Swapping side chains in a minibinder for 6,7-dimethyl-8-ribityllumazine synthase

Target, from an unclassified Verrucomicrobiota bacterium: MSRNFPQSPEQSLLFSEEAPLITIIASEYNASFVDAMLEQTQQELRKLDSRTIIKVIRVPGALEIPLLVKLVAERHKSSAIIALGVIIRGETAHADLIAEAITHALLNLSLDYCLPVIHEVLLLNNEEQAQVRCVNGPLYRGVEAARAAIGAIAATRFI

Starting binder, 92 residues: SNKSLNELYQRIVKIGRKIAKKHGLKVAKNFMKGVFKYHFVKPYDLDPEEFDKFMDKDFDNFDDFLKKLKKHFKKLFKERGLDKLFKKLFGD

Computed backbone of the complex, before any changes:
Amino acid sequence: MSRNFPQSPEQSLLFSEEAPLITIIASEYNASFVDAMLEQTQQELRKLDSRTIIKVIRVPGALEIPLLVKLVAERHKSSAIIALGVIIRGETAHADLIAEAITHALLNLSLDYCLPVIHEVLLLNNEEQAQVRCVNGPLYRGVEAARAAIGAIAATRFI
Amino acid sequence: SNKSLNELYQRIVKIGRKIAKKHGLKVAKNFMKGVFKYHFVKPYDLDPEEFDKFMDKDFDNFDDFLKKLKKHFKKLFKERGLDKLFKKLFGD
Repeated sequence: MSRNFPQSPEQSLLFSEEAPLITIIASEYNASFVDAMLEQTQQELRKLDSRTIIKVIRVPGALEIPLLVKLVAERHKSSAIIALGVIIRGETAHADLIAEAITHALLNLSLDYCLPVIHEVLLLNNEEQAQVRCVNGPLYRGVEAARAAIGAIAATRFI
Repeated sequence: SNKSLNELYQRIVKIGRKIAKKHGLKVAKNFMKGVFKYHFVKPYDLDPEEFDKFMDKDFDNFDDFLKKLKKHFKKLFKERGLDKLFKKLFGD
């Protein structure tokens, strides 16, 4: 059975005495998809390292995410930040521009604060694609976000 | 904003060049892989298997890697109707 599941970080060296603090910033827009990702992300984080401290912040829409990333990066000792959102082309005339603005802001923040920011504010073509990616699998983006965060934390500890 | 994605790309490249000089091409590639996977491949639903296969290839040096990376993303972005994003990121 073939799957496009990312490999579990258990194949990497994860040595830490401190429990990681991971902040998830999740948009309320397109809630049925984002909530599914959020639930899966939390479940996978606990599975990967049961000591993980998870903080969840909800924002009205995807454009509010970068501000909260900045505030968290300035105020918290988060080991990583996970940004969850869904933008569907056809719901707004500006979907591509919104996605670009978010990508620009999140990457800039990650570089400026030397902090892993897992960008899962997805630009998708339609609700069917969103259902497959967020809810039905086998490519569960919420699971991938958790694995990416743990992997990124492990990588920063070798540098 | 008037700041361009290309300016961010150039910052990433500058970091990658420093890593390549100090730690070698493989470490620099892994840095670039992480940045592009988490900020472009996953959010834009680009093909992760195609990207992983590309990153597993051998490259002559960091400049060769960058040239081929640009070509690879041109294909991936075009397949998703994201040609404008490609041009903004890579400065075409």

The site includes a target helix carrying E100, T103, H104 and L107, a neighboring strand from V117 to L124, and a charged patch formed by R133, R141 and E144. The binder meets it mainly with its first two helices and the loop after them. Nothing here is measured: the structures are predicted, and every effect on binding is a computational judgment of the modelled interface. Each round makes one swap in the template, the best binder so far.

Round 1. What does L5F do in the binder's first helix?

Result: Predicted affinity is higher. L5 rests against target E100 and H104, and F5 keeps those neighbors while also reaching T103. Binder I12 picks up target L111 as well. The broad ring probably covers this stretch of the target helix more fully than leucine does. L5F goes into the template.

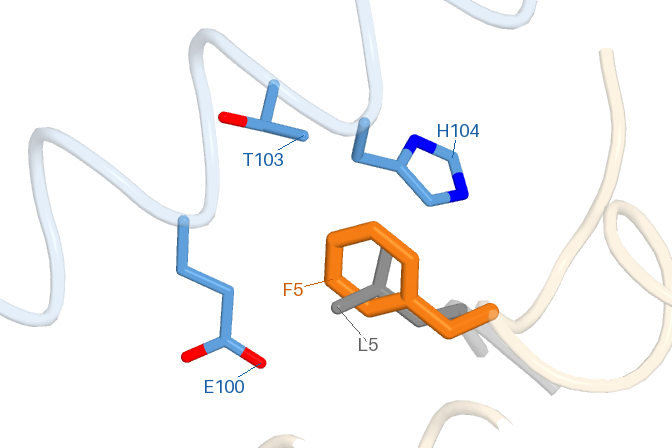
Binder swap L5F beside target E100, T103 and H104, with the old side chain in gray, the new one in orange and target residues in blue. These views use one predicted model apiece and draw its polar contacts as dashes; the text follows the consensus of the predictions, so the two can differ.

Round 2. How does F5A fare at the same position?

Result: The swap is computed to be strongly unfavorable. Alanine only grazes target E100 and lets go of T103 and H104. Other contacts shift, with binder I15 taking over from I12 at target L111, but the gains apparently cannot replace the surface the ring covered. F5 stays.

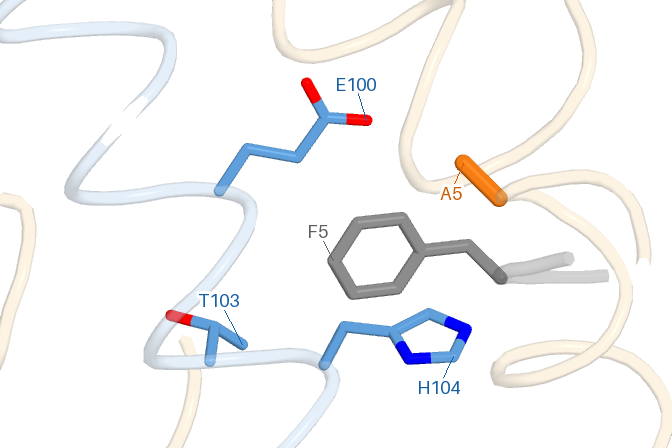
Binder swap F5A with target E100, T103 and H104.

Round 3. What follows from L8D, one turn along the first helix?

Result: This is expected to be a weaker binder. L8 lies against target H104, L107 and N108. Aspartate still touches H104 and L107 and forms hydrogen bonds to H104 and N108, yet it puts a charge beside the nonpolar L107. Shedding water from that charge may cost more than the new bonds return. The template keeps L8.

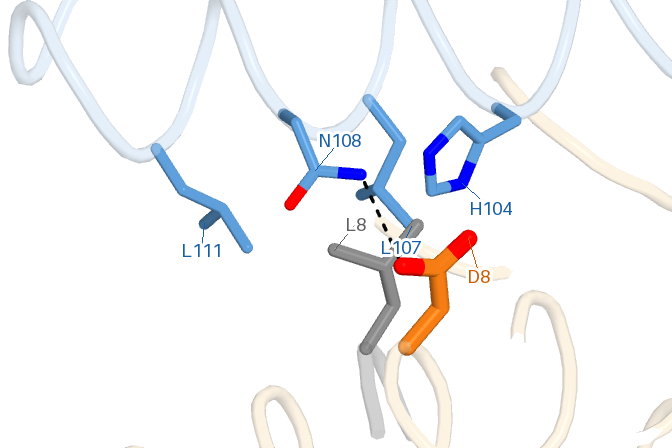
Binder swap L8D among target H104, L107, N108 and L111.

Round 4. What is the effect of H39R in the binder's second helix?

Result: Predicted affinity is far lower. H39 sits against target L107 and hydrogen-bonds to the backbone of target V117, bridging helix and strand. With arginine the binder cannot be placed reliably, so there are no new contacts to interpret. A long, charged side chain plausibly fits poorly where the compact ring sat. H39 remains.

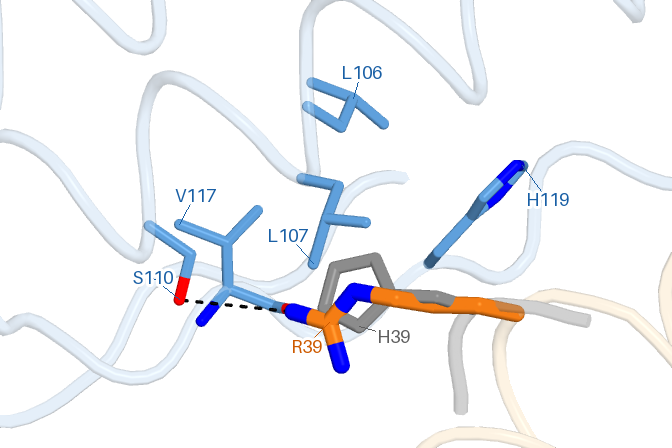
Binder swap H39R near target L107, V117 and H119.

Round 5. How does the fifth helix respond to K88Y?

Result: The variant is expected to be a much weaker binder. K88 lies along target E100 and forms a salt bridge with it, whereas tyrosine makes no lasting contact with the target. Losing the pairing of opposite charges is the likely cause, and the template retains lysine.

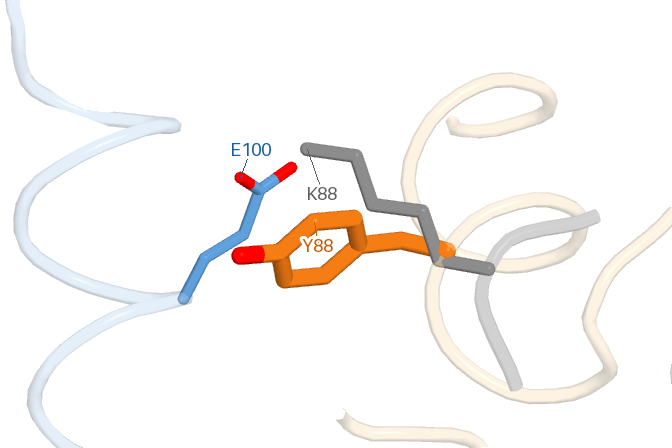
Binder swap K88Y with target E100.

Round 6. What happens with P43G, near the end of the second helix?

Result: The change is computed to be unfavorable. P43 leans on target H119, and its backbone hydrogen-bonds to that of target L123. Glycine keeps this bond and adds a backbone bond to H119, but has no side chain to pack there. Proline's snug ring and its stiffening of the chain seem to be worth more, so it stays.

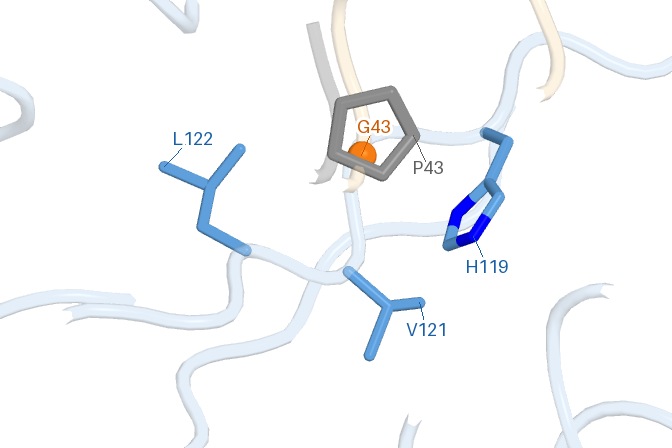
Binder swap P43G beside target H119, V121 and L122.

Round 7. Back in the first helix, what does L8F do?

Result: Predicted affinity falls sharply. Leucine's contacts with target H104, L107 and N108 give way to a complex with no dependable arrangement. The ring may be too bulky for this spot, though no contacts are available to confirm that. Taken with L8D, the outcome suggests a preference for a medium, nonpolar side chain, and L8 is kept.

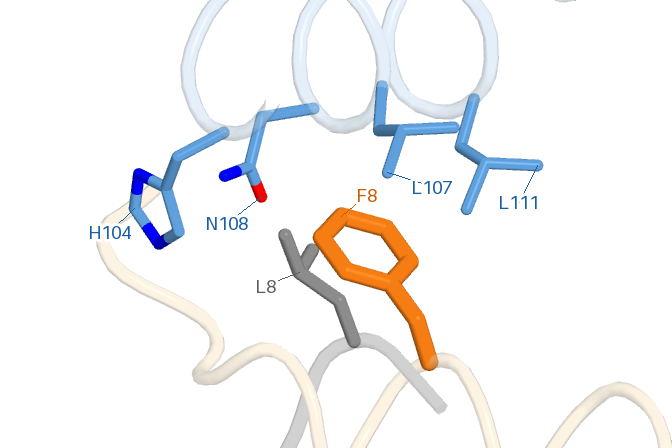
Binder swap L8F among target H104, L107, N108 and L111.

Round 8. What comes of P43M in the second helix?

Result: It is computed to be highly unfavorable. Methionine keeps the contact with target H119 and reaches A99 and V121, but the backbone bond to target L123 disappears. Next door, binder Y44 loses target T103 and binder D45 loses target L124. The longer side chain appears to unseat this segment. Like glycine, it also lacks proline's rigidity, and P43 remains.

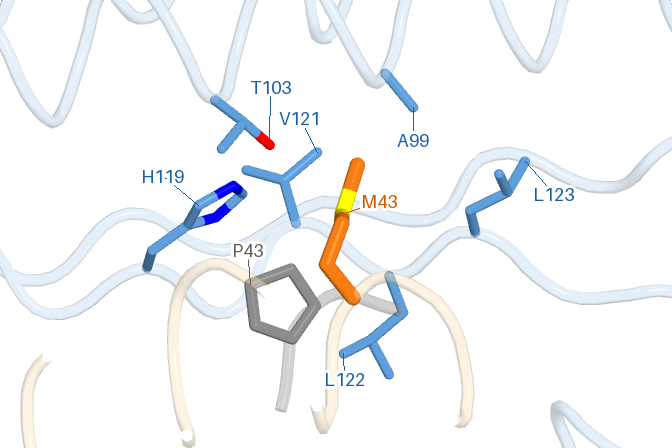
Binder swap P43M with target A99, T103, H119, V121 and L123.

Round 9. How does D45V affect the loop after the second helix?

Result: A weaker binder is expected. D45 forms salt bridges with target R133 and R141, hydrogen-bonds to Q129 and touches L124. Valine merely brushes target L123, L124, Q129 and R133. With neither a charge nor a hydrogen-bonding side chain, it presumably has little to offer this positive patch. The template holds on to D45.

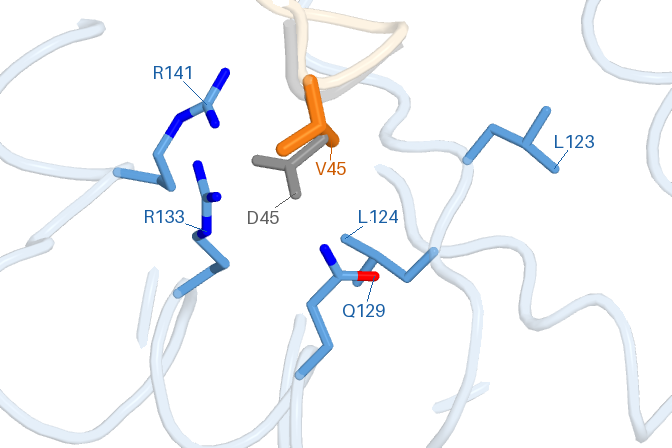
Binder swap D45V facing target L124, Q129, R133 and R141.

Round 10. What does F40I do in the second helix?

Result: Predicted affinity is much lower. F40 covers target T103 and L107, while the isoleucine variant has no trustworthy bound position. Both side chains are nonpolar, so the difference probably lies in shape, with a shorter, branched side chain failing to stand in for a flat ring. F40 is retained.

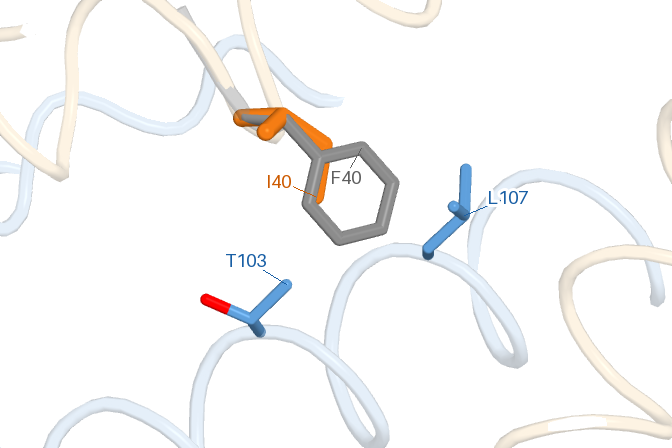
Binder swap F40I with target T103 and L107.

Round 11. How does K42S fare further along that helix?

Result: The swap is computed to be strongly favorable. K42 has a salt bridge with target E144, but its positive charge also lies close to target R141. Serine gives up the bridge, keeps the backbone hydrogen bond to R141, and adds hydrogen bonds to target E120 and R141. Binder Y38 also gains a backbone bond to target H119. Relief from repulsion and a closer polar fit may both contribute. K42S joins L5F in the template.

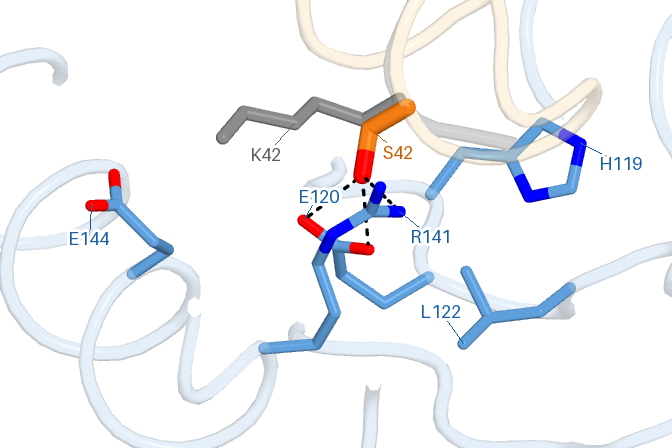
Binder swap K42S among target E120, R141 and E144.

Round 12. What is the effect of F40P on this template?

Result: This is expected to be a far weaker binder. The ring that covered target T103 and L107 is gone, and the predicted placement becomes unreliable. Proline can distort a helix, but isoleucine also fares badly here, so the missing ring is the simplest shared explanation. F40 stays.

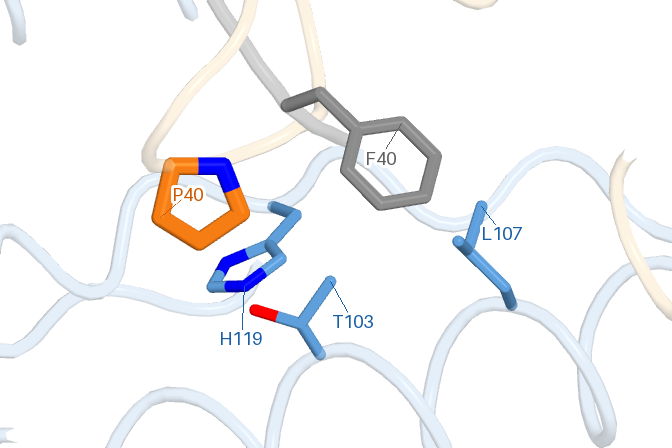
Binder swap F40P near target T103, L107 and H119.

Round 13. What happens with Y38V in the second helix?

Result: Predicted affinity is about the same. Y38 touches target I118 and A148 and has a backbone bond to H119. Valine keeps only I118, and binder H39 stops packing against target V117. These losses cost little, suggesting that the tyrosine is not a main anchor. With no clear gain, the template is unchanged.

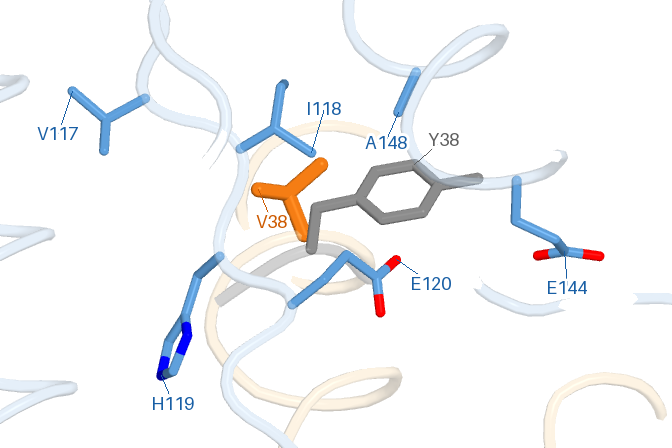
Binder swap Y38V with target V117, I118, H119 and A148.

Round 14. Returning to the first helix, what does F5I do?

Result: The swap is computed to be unfavorable. Where F5 spans target E100, T103 and H104, isoleucine makes only glancing contact with H104. Across the side chains tried here, the one with the broadest reach does best, which points to coverage mattering more than nonpolar character alone. F5 is kept.

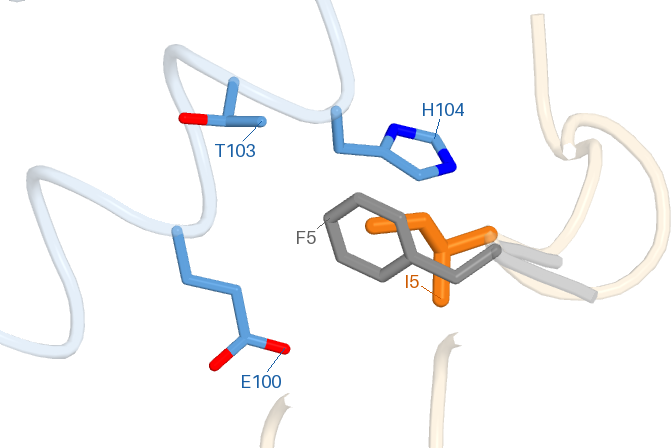
Binder swap F5I with target E100, T103 and H104.

Round 15. What follows from K26F, earlier in the second helix?

Result: The change is computed to be roughly neutral. Neither lysine nor phenylalanine holds a consistent contact with the target, which probably explains the indifference. Elsewhere, binder Y44 loses its hydrogen bond to target T103 and binder R80 is no longer close to target R89, with no clear net effect. K26 remains.

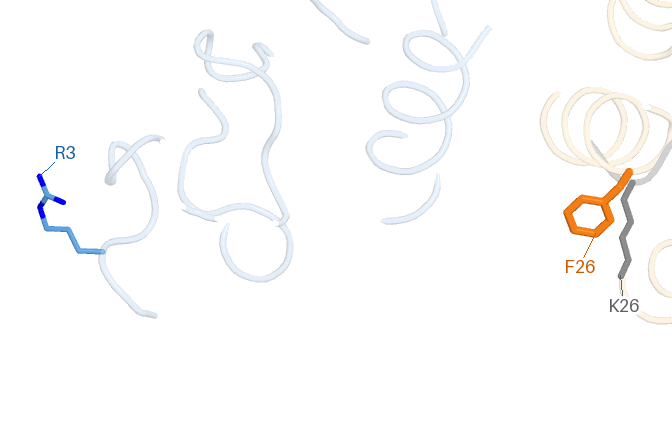
Binder swap K26F with target R3.

Round 16. How does R80H fare in the fourth helix?

Result: This is expected to be a stronger binder. R80 places a positive charge near target R89, while the shorter, mostly uncharged histidine has no regular target contact. The gain comes despite the loss of binder Y44's hydrogen bond to target T103. Reduced repulsion is a reasonable but tentative explanation, since those arginines also separate in round 15 without a clear benefit. R80H enters the template.

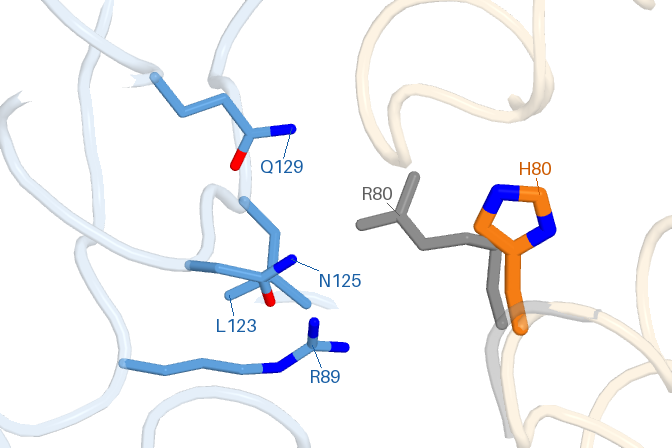
Binder swap R80H near target R89, N125 and Q129.

Round 17. What does Y38R do in the second helix?

Result: Predicted affinity is essentially unchanged. In this template Y38 touches target I118 and A148 and hydrogen-bonds to E144 and the H119 backbone. Arginine loses those bonds but lies against target I118 and A152, while binder Y44 loses its contacts with target A99 and E100. Tyrosine, valine and arginine all reach I118, which may be enough here. Y38 stays.

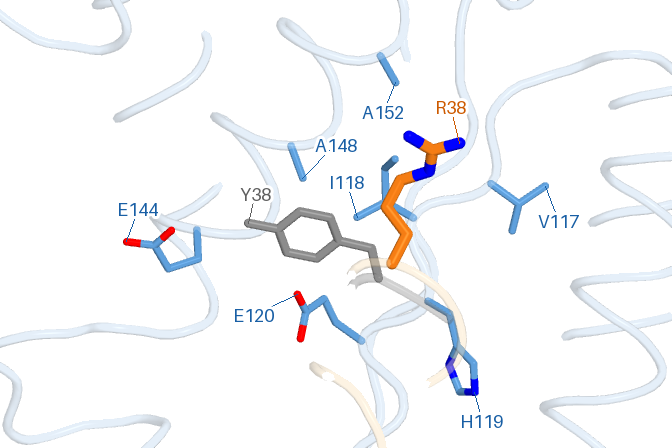
Binder swap Y38R with target I118, H119, E144, A148 and A152.

The best design overall carries L5F, K42S and R80H. Its interface is modelled with confidence, and it is expected to be a much stronger binder than the starting design.

Final binder: SNKSFNELYQRIVKIGRKIAKKHGLKVAKNFMKGVFKYHFVSPYDLDPEEFDKFMDKDFDNFDDFLKKLKKHFKKLFKEHGLDKLFKKLFGD

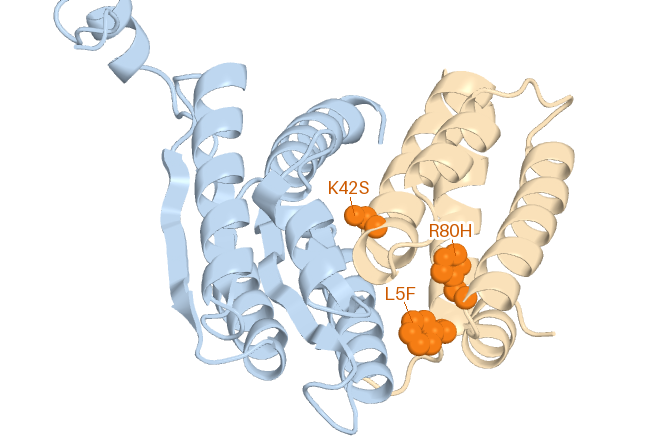
The whole final complex, with the target in pale blue, the binder in pale orange and the side chains that differ from the start as orange spheres.

Against the target helix from E100 to N108, the predictions favor side chains of particular shapes: phenylalanine at binder positions 5 and 40, and leucine at 8. Along the target strand they favor histidine at binder 39, bonded to the V117 backbone, and proline at 43, resting on H119. Binder Y44 also packs at the interface, though no round swaps it. For polar contacts, they favor aspartate at binder 45 facing target R133 and R141, lysine at 88 facing target E100, and a small serine at 42 beside target E120 and R141. Binder positions 26 and 38 tolerate the swaps tried.

The predictions weigh against trading the rings at binder 5 and 40 for smaller side chains, putting an acid or a bulky ring at 8, placing arginine at 39, replacing proline 43 with glycine or methionine, and removing the charges at 45 and 88. They also favor keeping long, positive side chains away from the target's arginines, as at binder 42 and 80, even when that means giving up a salt bridge.